The surface this binder covers is a mostly greasy patch near the start of the target chain, rich in isoleucine, valine, proline and phenylalanine, with a lysine and a few glutamates around it. The target is a phage baseplate plug family protein from Arcobacteraceae, and the sequence below may be only one domain of it. The binder is a nanobody, a single antibody domain that reaches its target through three loops: CDR1, CDR2 and CDR3. The structures here are computed, and so is the direction of every binding change; no measurement has confirmed any of it.

Target: MIKIPIEADPNQSFPVPFENDLIYISLKYKFSGWYMDIKYGDKARNGIRLCSRVLLLKGLNLPFEIIIDDKGLELDPFSLNCFSDGLFDFNIFEREDMEDIRGYDVR

Starting nanobody: QVQLVESGGGLVQPGGSLRLSCAASGFTSSINGMAWFRQAPGKEREGVSWLLVSSDGTTYVDSVKDRFTISRHNANNTVYLQMNMLKPEDTAIYYCAAISGNYYSTREDYFDYWGQGTQVTVSS

Predicted structure:
């Protein structure tokens, strides 16, 4: 599992290297919510609302998954600063970690 | 005590090659992100290449893509930067850097540990 620090920037894009390619992530903050576009190889998903304890990439058949940890708040990410303030973690679960997802309280 | 020690710098002609090494020691926790940064005279320090240790994933700044290769030795905490087709604009002090713990970033501010640097000079 890898944590990605999320800055309080309402428009940001960054790559995360994974195996022989890059995971392209674009994040936007709008209307009291965070939204993600993601691309890896020939697979993409746009406009994903960041919700806590959800398999955000379900159905893409990727060798990784993204889950937002709400740290017990029972809230979805709700402000520009909520990640940078440490209220939520943005977690990528890699191939070896995919079996650990069964231990998460997923909605 | 945590240490990163770079080696392999030197003087080389344009079109030449160098291999930098970074030996990491004294870490009590896993290292997840390792990178090479460089600082040319009169310029700000910039990222060159990044390694995500857990997946062996790599990324590069565009100016070195296809010329430089970051890699690691799987038996120890040694990271390499193979630099091919060197150009005068690659002249800089090269720094090895590491992120401790289980997070990844390309931003300089998230690198907790730094080596002393090794000079690379590309000149005819």
């Amino acid at each position: 599992m890898i944590k990605i620090p999320i800055e309080a920037d309402p428009n940001q894009s960054f790559p995360v290297p994974f195996e022989n390619d890059l995971i392209y992530i674009s994040l936007k903050y709008k209307f009291s919510g965070w939204y993600m576009d993601i691309k890896y190889g020939d697979k993409a998903r746009n406009g994903i609302r960041l919700c806590s304890r959800v398999l955000l990439l379900k159905g893409l058949n990727l060798p990784f998954e993204i889950i937002i940890d709400d740290k017990g708040l029972e809230l979805d990410p709700f402000s520009l600063n909520c990640f940078s303030d440490g209220l939520f973690d943005f977690n990528i679960f890699e191939r070896e970690d995919m079996e650990d997802i069964r231990g998460y309280d997923v909605r | 005590q945590v240490q990163l020690v770079e080696s392999g710098g030197g003087l080389v002609q344009p079109g030449g090659s160098l291999r930098l090494s970074c030996a990491a020691s004294g870490f009590t926790s896993s290292i997840n992100g390792m990178a090479w940064f460089r600082q040319a005279p009169g310029k700000e320090r910039e990222g060159v290449s990044w390694l995500l240790v857990s997946s062996d994933g790599t990324t590069y700044v565009d100016s070195v893509k296809d010329r430089f290769t970051i890699s690691r030795h799987n038996a120890n905490n040694t990271v390499y930067l193979q630099m091919n087709m060197l150009k005068p604009e690659d002249t800089a002090i090269y720094y090895c850097a590491a992120i401790s713990g289980n997070y990844y970033s390309t931003r300089e501010d998230y690198f907790d540990y730094w080596g002393q640097g090794t000079q690379v000079t590309v000149s005819s």

Numbering simply counts along each chain as shown, so it won't match the usual antibody schemes. In the starting model, CDR3 does most of the work. The binder's Y104 lies against the target's I4, V16 and P17, and its backbone hydrogen-bonds with the backbone of K3, as does that of N102. Y103 covers K3 and P5, S105 touches P5, Y110 reaches P5 and E7, and R107 forms a salt bridge with E7. From CDR2, L52 sits on I2 and P17, and S54 hydrogen-bonds to E94. Each candidate below is built on the best design so far, which I'll call the baseline.

The first candidate is N32D, in CDR1. Affinity for the target after N32D: improved, by prediction. It becomes the new baseline. N32 only grazes the target's I2 beforehand, while D32 makes fuller contact with it. The mutation swaps a neutral amide for a negatively charged acid of similar size. A charge isn't an obvious partner for an isoleucine, so the closer contact accounts for the gain only in part.

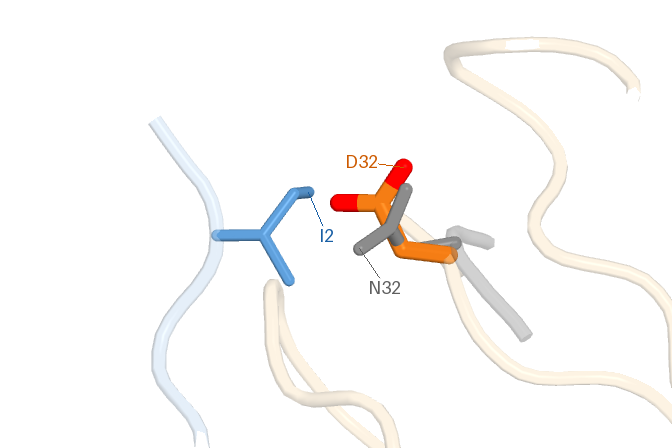
Close-up of N32D, with the old side chain in gray, the new one in orange and the target's I2 in blue. Dashes in these pictures mark polar contacts in a single prediction; the text counts only contacts that most of the models share.

Next comes Y103W, in CDR3. Annotation // Y103W // probably a much worse binder. The baseline stays at N32D. Y103 rests on the target's K3 in this baseline; with W103, the model doesn't settle on a reliable placement, so there are no new contacts to read. Tryptophan is aromatic too, but bulkier, and that extra size may be hard to fit here.

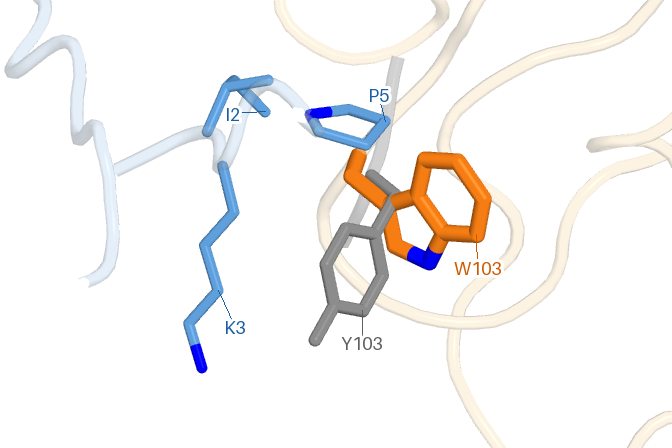
Close-up of Y103W laid onto the earlier design's pose, with the target's I2, K3 and P5.

One position along is the candidate Y104Q. Against the target, the Y104Q variant is predicted to perform far worse than the baseline, so it isn't kept. Y104 has the target's I4, V16 and P17 against its side chain, and its backbone pairs with K3. No trustworthy pose comes out for Q104. Since the K3 bond belongs to the backbone, what the mutation directly removes is the aromatic ring, and a polar amide is probably a poor replacement for it on such a nonpolar patch.

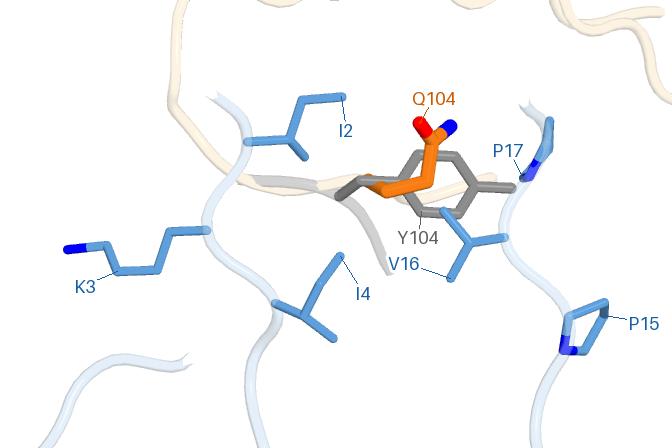
Close-up of Y104Q, with the target's I2, K3, I4, P15, V16 and P17.

The same residue is changed again in Y104S. The predicted interface for Y104S is likely much worse than that of the baseline, which remains N32D. The contacts at stake are the same: I4, V16 and P17 under the ring, K3 along the backbone. Again the model gives no dependable placement. Serine is both small and polar, so it can't cover the area a tyrosine does, which likely leaves the greasy patch underfilled.

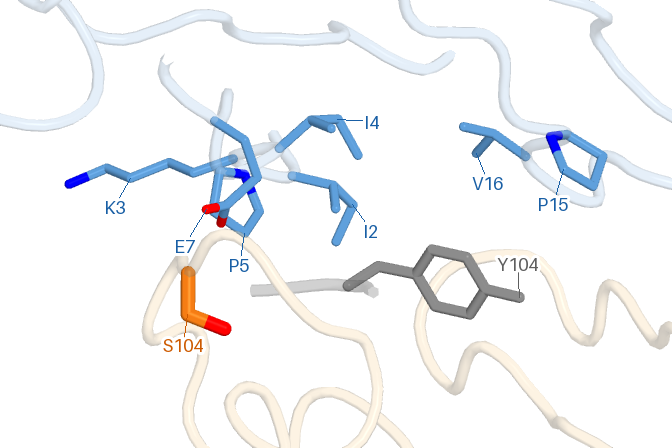
Close-up of Y104S laid onto the earlier design's pose, with the target's I2, K3, I4, P5, E7, P15 and V16.

The candidate T59S moves to CDR2. It is through T59S that the binder is modified, and its predicted affinity for the target rises. The baseline is now N32D/T59S. T59 is only lightly in touch with the target's L22, and S59 is just as light on P17 and L22. The larger change is at a neighbor: the binder's S55 now hydrogen-bonds through its side chain to the backbone of P17, rests on F18, and pairs backbone to backbone with E19. Serine is threonine minus a methyl group, and the smaller side chain may let CDR2 sit better.

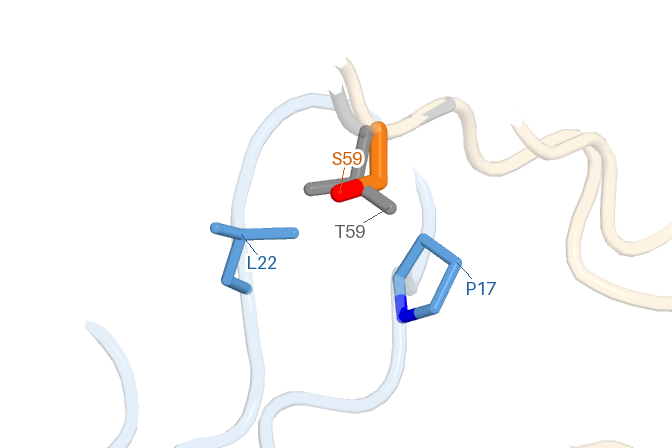
Close-up of T59S, with the target's P17 and L22.

That puts S55 itself in view, and the candidate is S55D. Affinity for the target after S55D: much reduced, by prediction. The baseline doesn't move. S55 holds the three contacts just described, with P17, F18 and E19. For D55 the modelled complex is too uncertain to list any. A likely reason is charge: aspartate brings a negative group to a spot beside the target's F18 and the acidic E19.

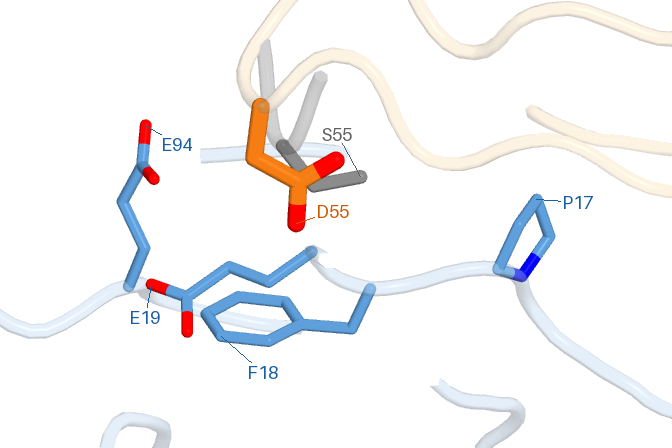
Close-up of S55D laid onto the earlier design's pose, with the target's P17, F18, E19 and E94.

Back in CDR3, the candidate is N102I. Annotation // N102I // probably a much worse binder. N32D/T59S stays the baseline. N102 hydrogen-bonds through its side chain to the backbone of the target's M1, and its own backbone pairs with K3. I102 yields no pose worth trusting. Isoleucine's side chain can't hydrogen-bond at all, so the link to M1 has to go, and that probably contributes to the drop.

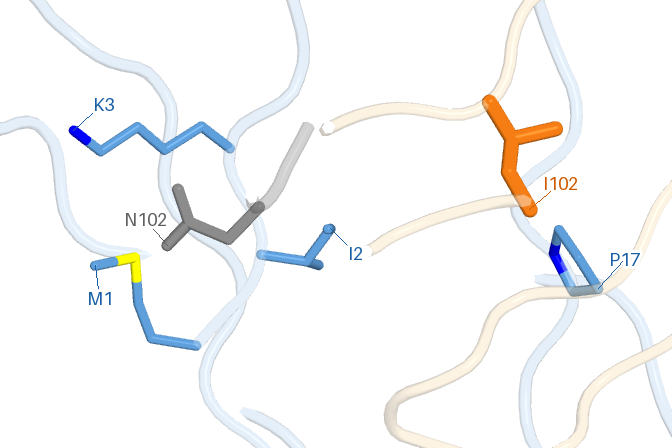
Close-up of N102I laid onto the earlier design's pose, with the target's M1, I2, K3 and P17.

The candidate S54G takes the side chain off a CDR2 residue. Against the target, the S54G variant is predicted to perform far worse than the baseline, and it is set aside. In this baseline S54 is only lightly in contact with the target's I2 and E94, although the starting model shows it hydrogen-bonding to E94. G54 gives no settled pose. Glycine has no hydroxyl to offer E94 and makes a loop more flexible, but contacts this slight don't really explain so large a fall.

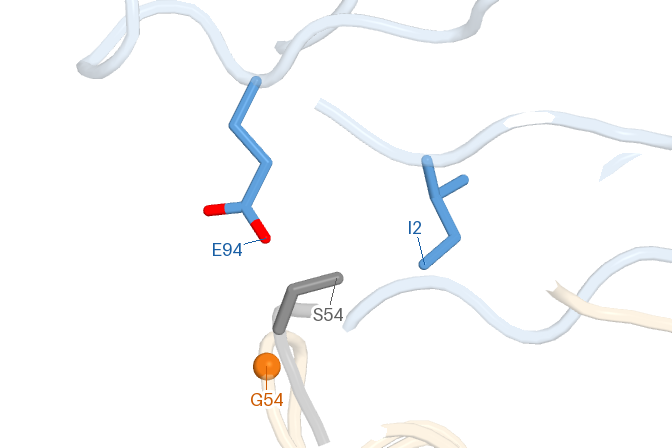
Close-up of S54G, with the target's I2 and E94.

Two positions further along CDR2 is the candidate D56L. The predicted interface for D56L is likely much worse than that of the baseline, so nothing changes. D56 sits at the margin, with no more than a brush against the target's E19. With L56, the prediction can't place the binder with any confidence. The mutation trades a charged side chain for a greasy one, but the contacts don't say why that costs so much.

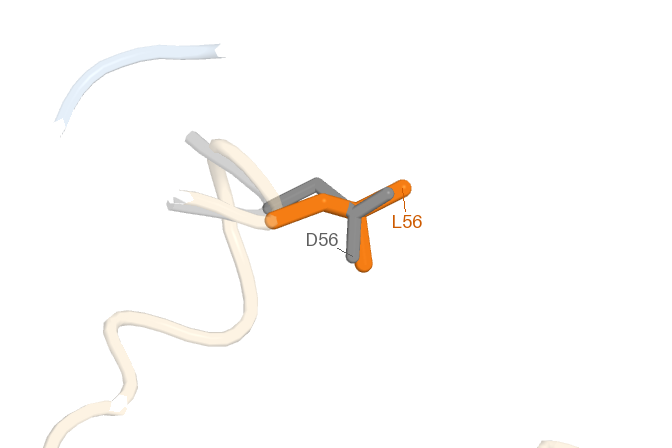
Close-up of D56L, where no target residue is close enough to be drawn.

The candidate Y103W now returns, this time on the N32D/T59S baseline. It is through Y103W that the binder is modified, and its predicted affinity for the target falls sharply. The mutation is dropped again. This time there is a pose to read: Y103 rests on the target's K3, while W103 spreads over K3, I4 and P5. Elsewhere, the backbone pairing between the binder's S55 and the target's E19 disappears. More contact at position 103 doesn't bring a better prediction, and the bulkier ring may be disturbing the fit of CDR2.

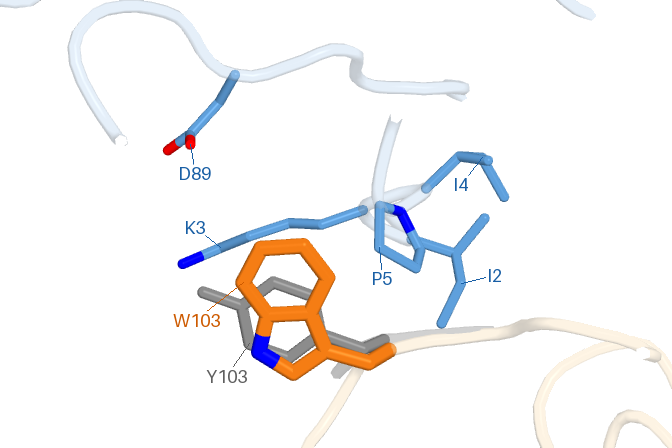
Close-up of Y103W on the later baseline, with the target's I2, K3, I4, P5 and D89.

Position 56 comes up again with the candidate D56Y. Affinity for the target after D56Y: much reduced, by prediction. The baseline holds. D56 still has only that faint contact with the target's E19, and Y56 produces no reliable pose. Leucine and tyrosine differ in size and polarity but share the loss of aspartate's charge. That charge may matter to the loop itself, though the contacts can't show it.

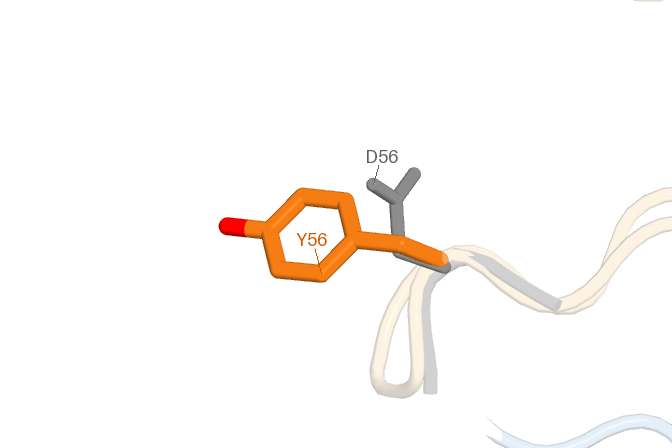
Close-up of D56Y, where no target residue is close enough to be drawn.

The next candidate is S55G. Annotation // S55G // probably a worse binder. The predicted drop is plain, though not as large as for S55D, and the baseline stays. S55's hydrogen bond to the P17 backbone, its contact with F18 and its backbone pairing with E19 all go; G55 merely sits near the target's E19 and E94. Glycine has no side chain to lay against F18, which is probably part of the loss.

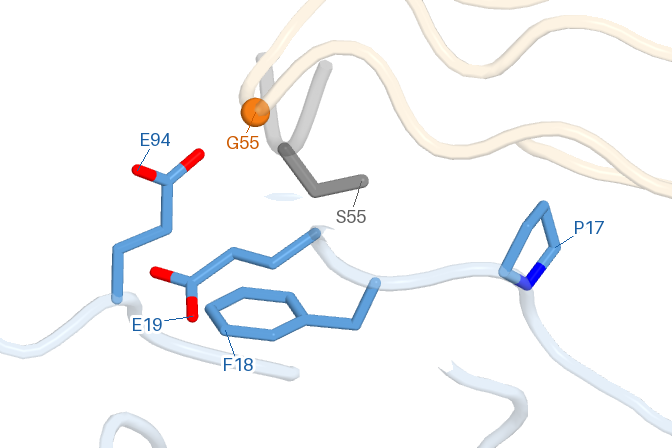
Close-up of S55G, with the target's P17, F18, E19 and E94.

The same position gives the candidate S55A. Against the target, the S55A variant is predicted to perform far better than the baseline. The new baseline is N32D/T59S/S55A. A55 gives up the side-chain hydrogen bond to the P17 backbone but keeps the contact with F18 and the backbone pairing with E19. The binder's L52 also regains its contact with P17, while D32 loses its contact with I2. Alanine is small and nonpolar, which likely suits a place against a phenylalanine better than serine's hydroxyl does.

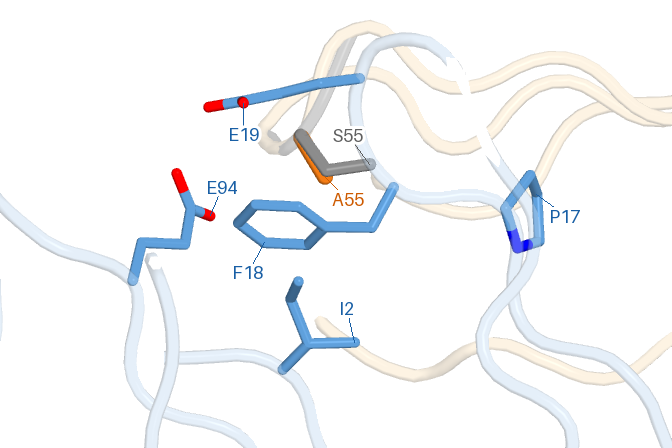
Close-up of S55A, with the target's I2, P17, F18, E19 and E94.

At the far side of CDR3, the candidate is Y110R. The predicted interface for Y110R is likely much worse than that of the baseline, so Y110 stays. Y110 lies against the target's P5 and E7 and hydrogen-bonds to E7. R110 has no pose firm enough to interpret. On paper, a positive charge beside a glutamate looks attractive. The aromatic ring on P5 probably counts for more than the added charge.

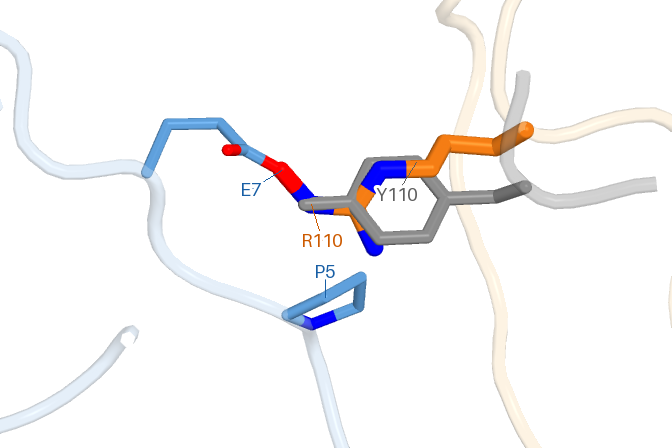
Close-up of Y110R, with the target's P5 and E7.

The candidate N102D swaps an amide for an acid of nearly the same size. It is through N102D that the binder is modified, and its predicted affinity for the target falls sharply. The baseline is unchanged. D102 keeps the backbone pairing with the target's K3 and rests on that residue as well, but the side-chain hydrogen bond to the M1 backbone is gone, and so is L52's contact with P17. Being near a lysine doesn't rescue the acid, so the neutral amide's bond to M1 is probably worth more.

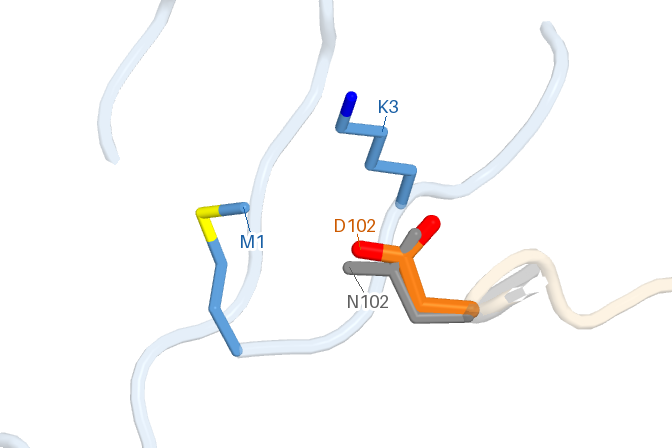
Close-up of N102D, with the target's M1 and K3.

Then comes the candidate A55P, on the current baseline. Affinity for the target after A55P: much reduced, by prediction. A55 stays. It touches the target's F18 and pairs through its backbone with E19; P55 leaves the model without a dependable placement. Proline is nonpolar too, but its ring stiffens the backbone, and that may be incompatible with the pairing to E19.

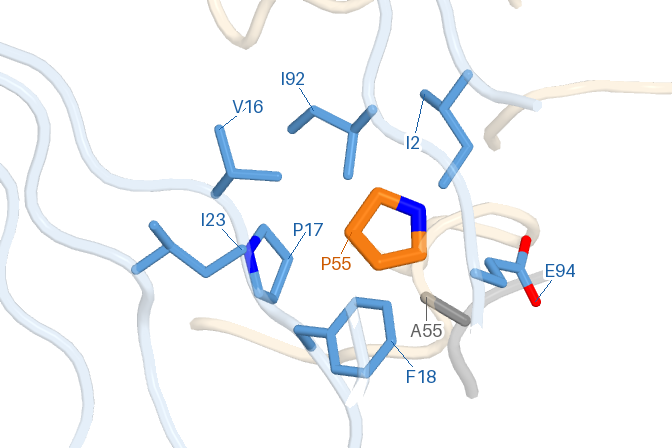
Close-up of A55P laid onto the earlier design's pose, with the target's I2, V16, P17, F18, I23, I92 and E94.

The best design overall is therefore N32D/T59S/S55A, predicted to bind far better than the starting nanobody, with a confidently modelled interface.

Final nanobody: QVQLVESGGGLVQPGGSLRLSCAASGFTSSIDGMAWFRQAPGKEREGVSWLLVSADGTSYVDSVKDRFTISRHNANNTVYLQMNMLKPEDTAIYYCAAISGNYYSTREDYFDYWGQGTQVTVSS

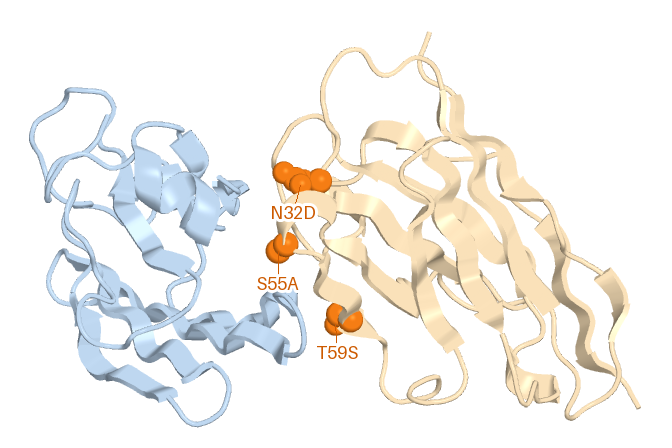
The whole final complex, with the target in pale blue, the binder in pale orange and the side chains that differ from the start as orange spheres.

So what does this target want from a binder? The predictions favor a CDR3 that lines up with K3 through the backbones of N102 and Y104, with tyrosine at 104 covering I4, V16 and P17. Glutamine and serine both fail there in the predictions, so keep a large aromatic side chain. Position 103 favors tyrosine over tryptophan, on both baselines tried. Position 102 favors asparagine, whose side chain reaches the M1 backbone; neither a greasy residue nor an acid replaces it. Position 110 favors tyrosine against P5 and E7, and arginine is a poor trade.

In CDR2, position 55 favors a small nonpolar side chain on F18 with the backbone free to pair with E19. Alanine does best, serine is workable, and glycine, aspartate and proline are best avoided. Serine is favored at 59, and at 54, where it hydrogen-bonds to E94 in the final model. Keep aspartate at 56, even though the contacts don't explain why. In CDR1, aspartate at 32 is favored over asparagine, but its contact with I2 is absent from the final model, so treat the reason as open. L52 on I2 and P17, S105 on P5 and R107 on E7 also belong to the final interface, but no mutation tests them, so keeping them is the cautious choice rather than a demonstrated need.